Biochemist: The target is an acylphosphatase from Pseudomonadota: MSEHRSVAIIVRGRVQGVGYRAWTKGVAEARGLAGTVRNRQDGSVEAHLAGPAEAVAAVIEACRQGPPGARVEDLTVSDRAASSPAAGTRGVQILPTA

The starting antibody Fv is: VH: QVQLQESGPGLVKPSETLSLTCTVSGGSINSPGDLWGWIRQPPGKGLEWIGSIGSSGRTNYNPSLKSRVTISVDTSKNQFSLKMNSMTAADTAVYYCAREELPQIDPDDDSYVGAFLYWGQGTLVTVSS VL: QSALTQPPSVSGAPGQRVAISCTGSSANIGAGSKVHWYQQLPRTAPKLLIYGTSSRPSGVPDRFSGSQSGTSASLVITGLQPEDEADYFCQSYDYSLLTTVFGTGTKVTVL

Where do they meet?

Structural biologist: Mainly at the target's helical face from A22 to R31 and its Q65 to A70 stretch, largely loop. Antibody residues are marked HC or LC, for heavy or light chain, and numbered sequentially along each; unmarked residues are the target's. All structures and binding outcomes here are predictions, with no measurements behind them.

Biochemist: Give me a call on HC R58->I: keep, cut, or indifferent?

Structural biologist: Cut; predicted binding worsens. This CDR-H2 arginine hydrogen-bonds to the backbone of Q65, G66, P67 and A70 and rests against Q65 and P68. Isoleucine, with no side-chain donor, only grazes Q65.

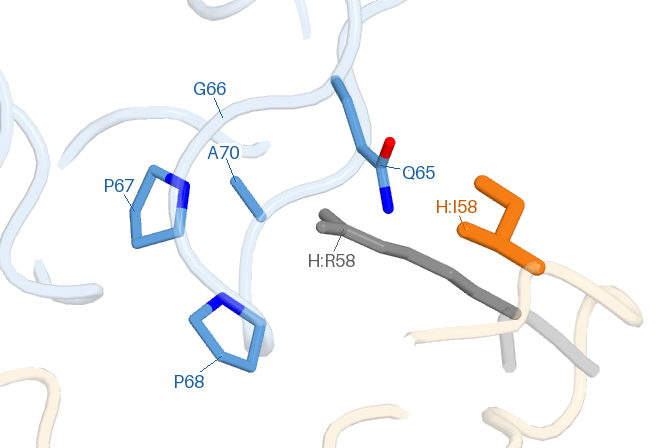
HC R58->I beside Q65 to P68 and A70, with the old side chain gray, the new one orange and target residues blue. Only one of the repeated predictions is pictured each time, with dashes for its possible hydrogen bonds; some don't hold up in repeat predictions, and the text doesn't count them.

Biochemist: Does LC Y95->R improve binding, or is it a liability?

Structural biologist: It's predicted to be a severe liability. The CDR-L3 tyrosine lies against G26 and V27, its backbone hydrogen-bonding to R31. Glycine leaves a shallow patch that probably suits a ring better than a flexible, charged chain, but the variant cannot be placed reliably.

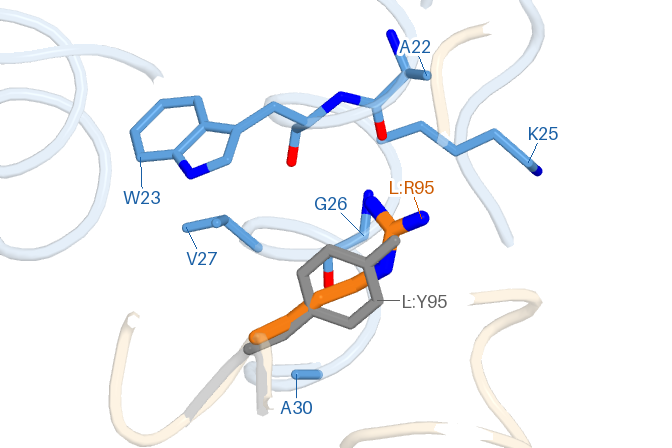
LC Y95->R laid onto the earlier pose, near W23, G26 and V27.

Biochemist: What's the likely effect of LC Y93->T?

Structural biologist: A large predicted loss in binding. This CDR-L3 tyrosine both presses against W23 and hydrogen-bonds to it. Threonine, presumably too short, holds no lasting contact. The pose shifts, HC R58 leaves P68, and LC Y95 and LC S96 lose their backbone bonds to R31.

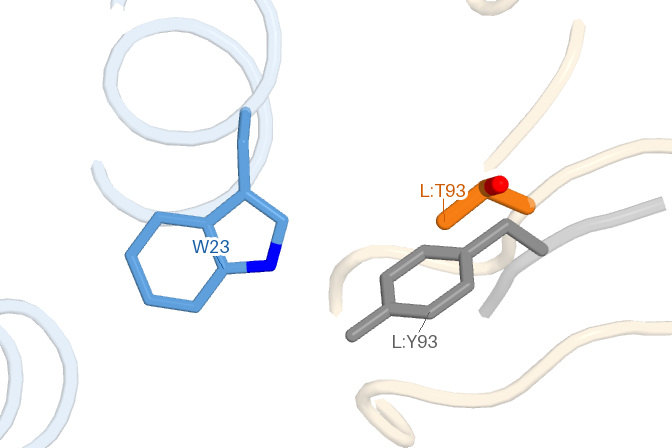
LC Y93->T beside W23.

Biochemist: If HC G33->W were made, would binding suffer?

Structural biologist: Yes, it is expected to. The CDR-H1 glycine only brushes R14, whereas tryptophan lies against R14 and V18, and the HC P32 backbone gains a hydrogen bond to R14. Those added contacts don't explain the loss.

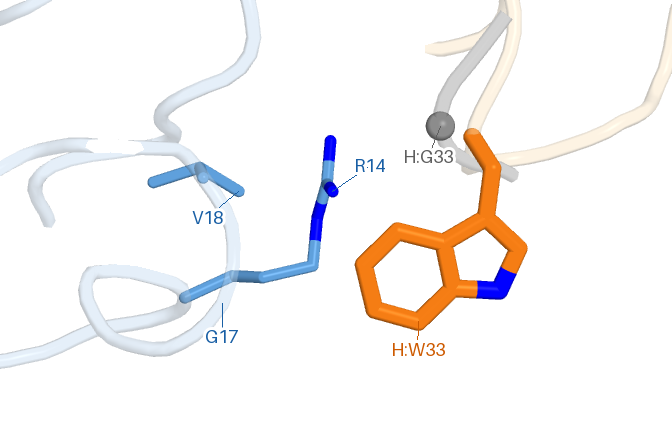
HC G33->W near R14, G17 and V18.

Biochemist: Keep, cut, or indifferent on LC Y95->W?

Structural biologist: Cut; computed binding worsens sharply. No dependable pose emerges to compare with tyrosine's fit over G26 and V27. Aromatic character alone seems insufficient, so size and shape may matter.

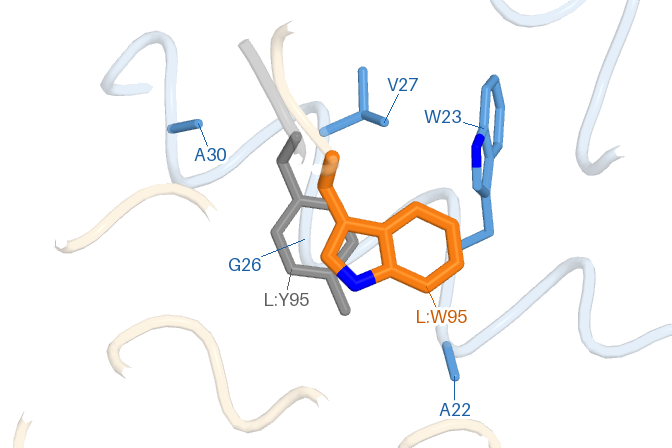
LC Y95->W laid onto the earlier pose, near W23, G26 and V27.

Biochemist: Is HC D109->Y an improvement or a liability?

Structural biologist: Neither; it's predicted to be neutral. The CDR-H3 aspartate skims A22, and tyrosine merely skims G19, A22 and I94. Neither settles against the target, and the starting design remains the baseline.

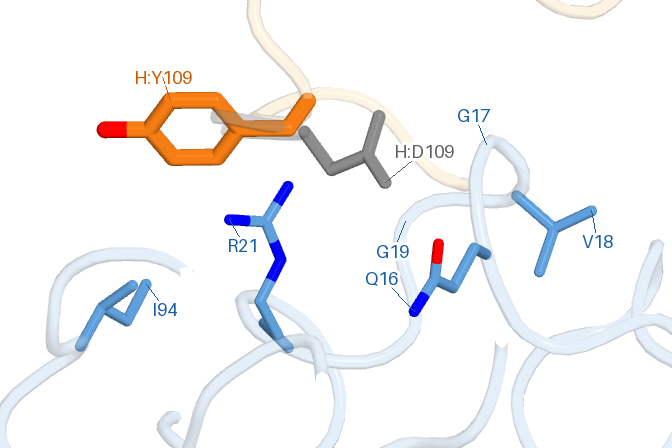
HC D109->Y near Q16 to G19, R21 and I94.

Biochemist: What should I expect from LC L98->S?

Structural biologist: A large loss in modelled binding. The CDR-L3 leucine lightly touches W23, V27, R31 and A62, while serine makes no persistent contact. LC Y93 also lets go of W23, and LC Y95 of R31, suggesting that leucine supports its neighbours.

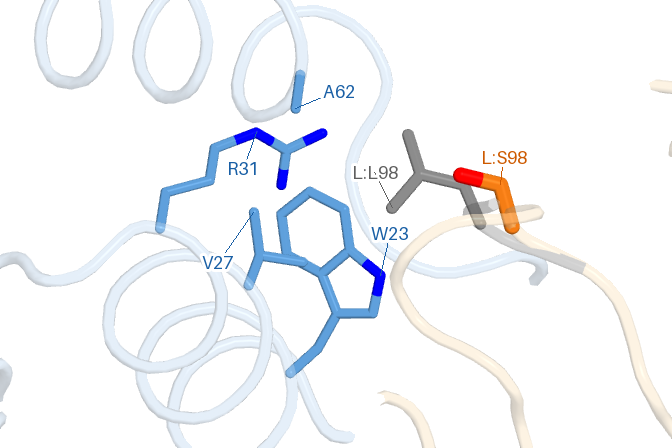
LC L98->S among W23, V27, R31 and A62.

Biochemist: Would binding suffer with LC L98->W?

Structural biologist: Yes, badly, by prediction. Tryptophan trades leucine's light touches for firmer contact with A62, but LC Y95 and LC S96 lose their backbone bonds to R31. Its bulk may displace the loop.

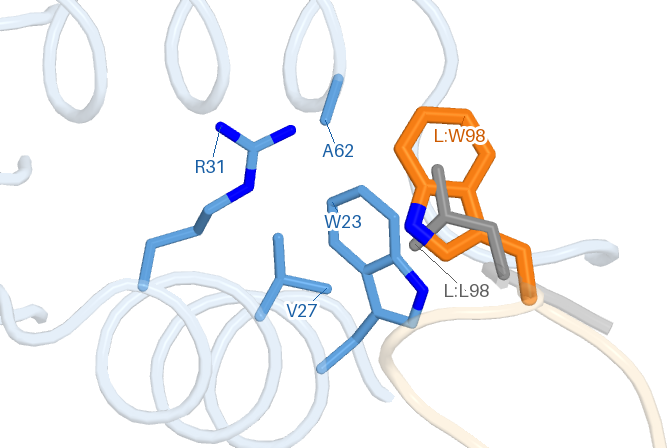
LC L98->W among W23, V27, R31 and A62.

Biochemist: What's your call on HC D108->T?

Structural biologist: Indifferent; predicted binding is flat. Neither residue engages the target consistently from this CDR-H3 position, so the charge appears dispensable. The baseline retains aspartate.

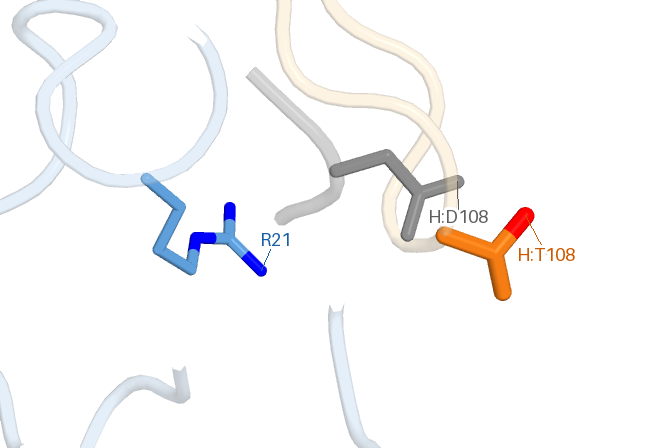
HC D108->T near R21.

Biochemist: Does LC L98->D help, or is it a liability?

Structural biologist: It's a predicted liability. Aspartate hydrogen-bonds to W23, which leucine only brushed, and HC D110 gains bonds to the G19 and Y20 backbone. But LC Y93 loses W23, and LC Y95 its bond to R31. Serine, tryptophan and aspartate all cost that R31 bond, so leucine probably helps seat the loop.

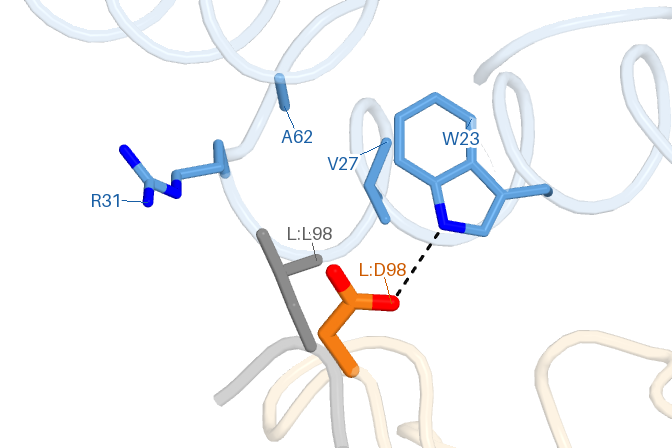
LC L98->D among W23, V27, R31 and A62.

Biochemist: What's the likely effect of LC Y93->N?

Structural biologist: A loss in computed binding. Asparagine gives up tyrosine's hold on W23 and finds no stable partner. The antibody moves, taking LC Y95 off G26, V27 and R31. New hydrogen bonds from CDR-H3 to R14, N39 and T97 apparently cannot compensate.

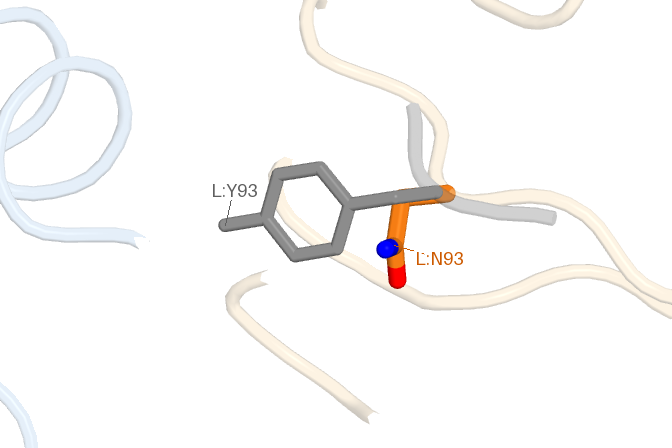
LC Y93->N, with the old binder laid onto the new pose and no target residue close enough to draw.

Biochemist: If HC R58->S were made, would binding suffer?

Structural biologist: Yes, predicted binding falls. Serine just reaches A70, abandoning arginine's backbone bonds, although the HC T59 backbone gains one to Q65. Like isoleucine, it probably lacks the reach and donors to span this loop.

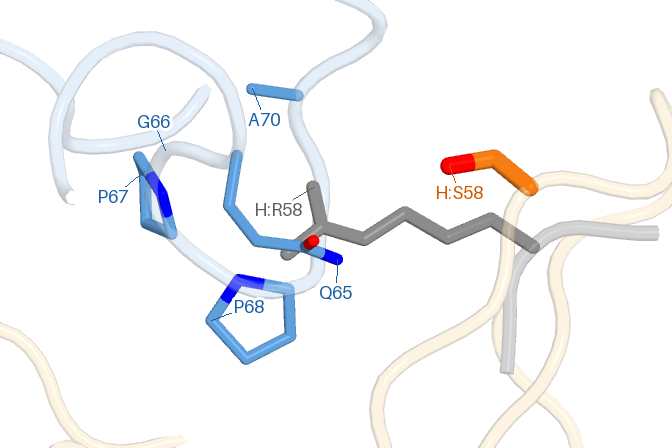
HC R58->S beside Q65 to P68 and A70.

Biochemist: Give me a call on HC G114->N.

Structural biologist: Keep; predicted binding improves, making this variant the baseline. Neither residue has a lasting target contact, so contacts don't explain it. Replacing flexible glycine might steady CDR-H3, but that is conjecture.

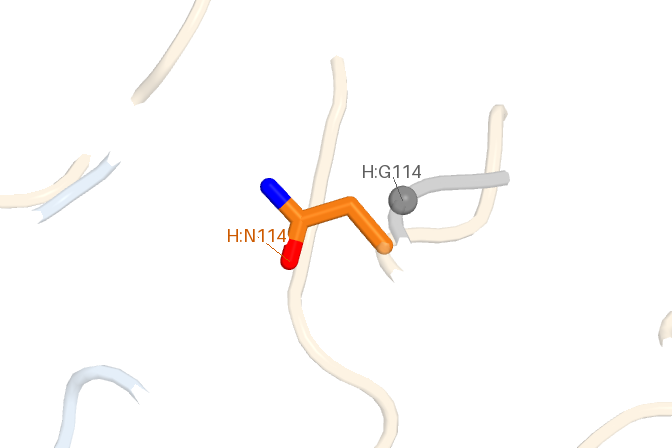
HC G114->N, with no target residue close enough to draw.

Biochemist: Does HC D108->E improve on that baseline, or is it a liability?

Structural biologist: Neither; it's modelled as neutral. Aspartate now grazes R21, and the longer glutamate forms a salt bridge with it. The cost of shedding water may offset the attraction. The replacement isn't carried forward.

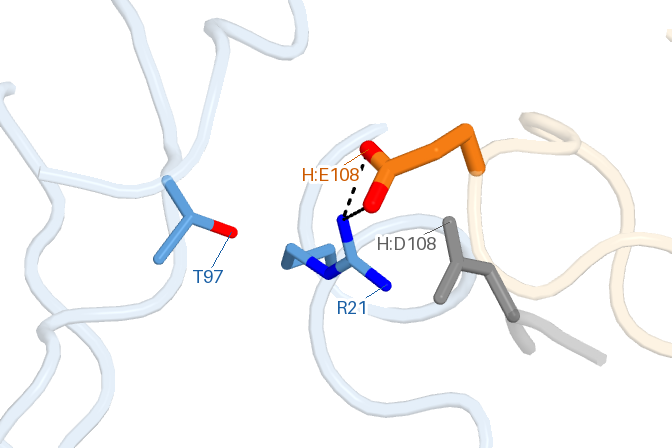
HC D108->E near R21 and T97, with the old binder laid onto the new pose.

Biochemist: What's HC N60->W likely to do?

Structural biologist: Bring a predicted gain in binding, so it joins the baseline. The CDR-H2 asparagine rests only on P68. Tryptophan covers Q65 and P67 through A70, and hydrogen-bonds to the G66 and P67 backbone. A broad ring carrying a donor plausibly suits this proline and glycine surface.

The pose shifts too. HC R58 surrenders its packing against Q65 and its bonds to G66 and P67, while the HC T59 backbone bonds to Q65 and HC D110 engages G19 and the R21 backbone.

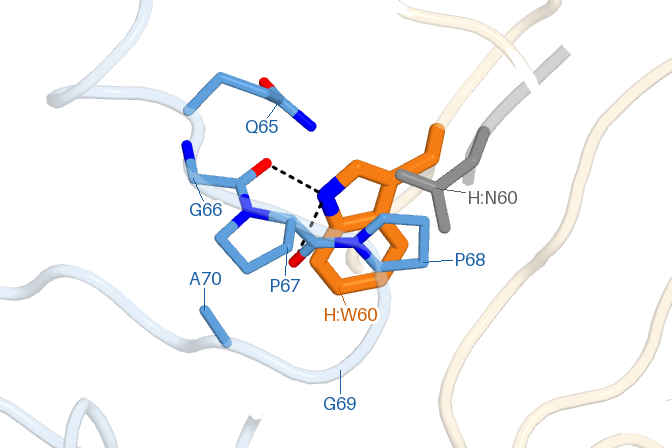
HC N60->W beside Q65 to A70.

Biochemist: Would binding suffer with HC W60->H?

Structural biologist: Yes, it's predicted to, so tryptophan stays. Histidine retains only the P68 contact. HC R58 regains contacts along the loop, but HC L35 loses G69, HC T59 loses Q65 and HC D110 loses A22. The smaller ring probably cannot cover the same surface.

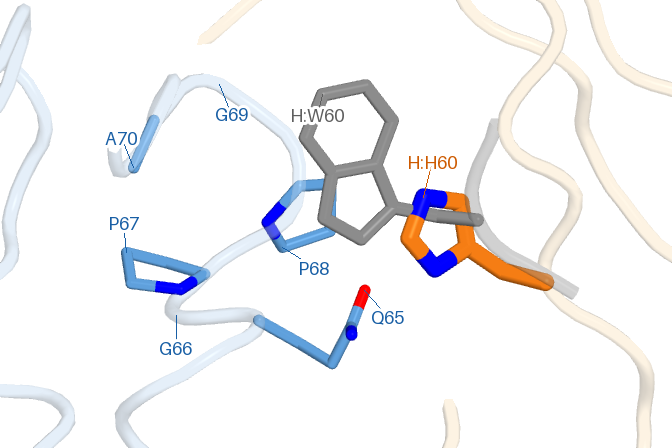
HC W60->H beside Q65 to A70.

Biochemist: Which design comes out best overall?

Structural biologist: The one carrying HC N60->W/HC G114->N, predicted to bind far better than the start, with a confidently modelled interface: VH: QVQLQESGPGLVKPSETLSLTCTVSGGSINSPGDLWGWIRQPPGKGLEWIGSIGSSGRTWYNPSLKSRVTISVDTSKNQFSLKMNSMTAADTAVYYCAREELPQIDPDDDSYVNAFLYWGQGTLVTVSS VL: QSALTQPPSVSGAPGQRVAISCTGSSANIGAGSKVHWYQQLPRTAPKLLIYGTSSRPSGVPDRFSGSQSGTSASLVITGLQPEDEADYFCQSYDYSLLTTVFGTGTKVTVL

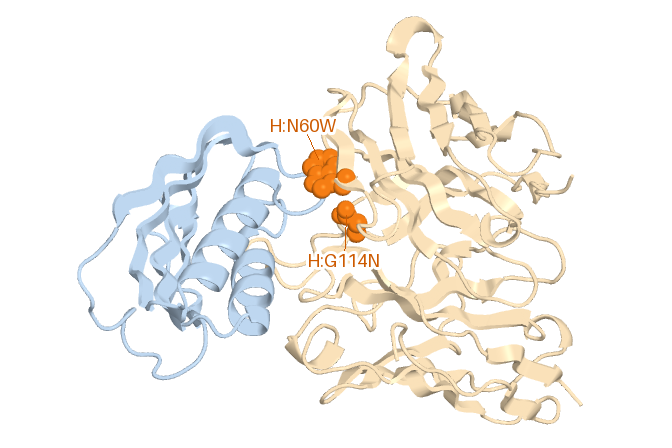
The final complex, with the target pale blue, the binder pale orange and the HC N60->W/HC G114->N side chains as orange spheres.

Biochemist: So what does this target want from a binder?

Structural biologist: Around the target's loop, the predictions favor broad packing and hydrogen bonds to the backbone: tryptophan at HC 60, beside a long donor, arginine, at HC 58, which ends up bonding to R64 and Q65. HC L35 adds contact with P68 and G69.

On the helix, they favor tyrosine at LC 93 against W23, tyrosine at LC 95 over G26 and V27, and a medium hydrophobic side chain, leucine, at LC 98, with CDR-L3's backbone bonded to R31. HC D110 forms a salt bridge with R21, though no variant tests it. Asparagine is favored over glycine at HC 114 without steady contact.

The predictions argue against shrinking HC R58, HC W60 or LC Y93, swapping LC Y95 or LC L98, or putting tryptophan at HC 33. The replacements at HC 108 and HC 109 make little difference. Above all, avoid buying a new contact at the cost of CDR-L3's hold on W23 and R31.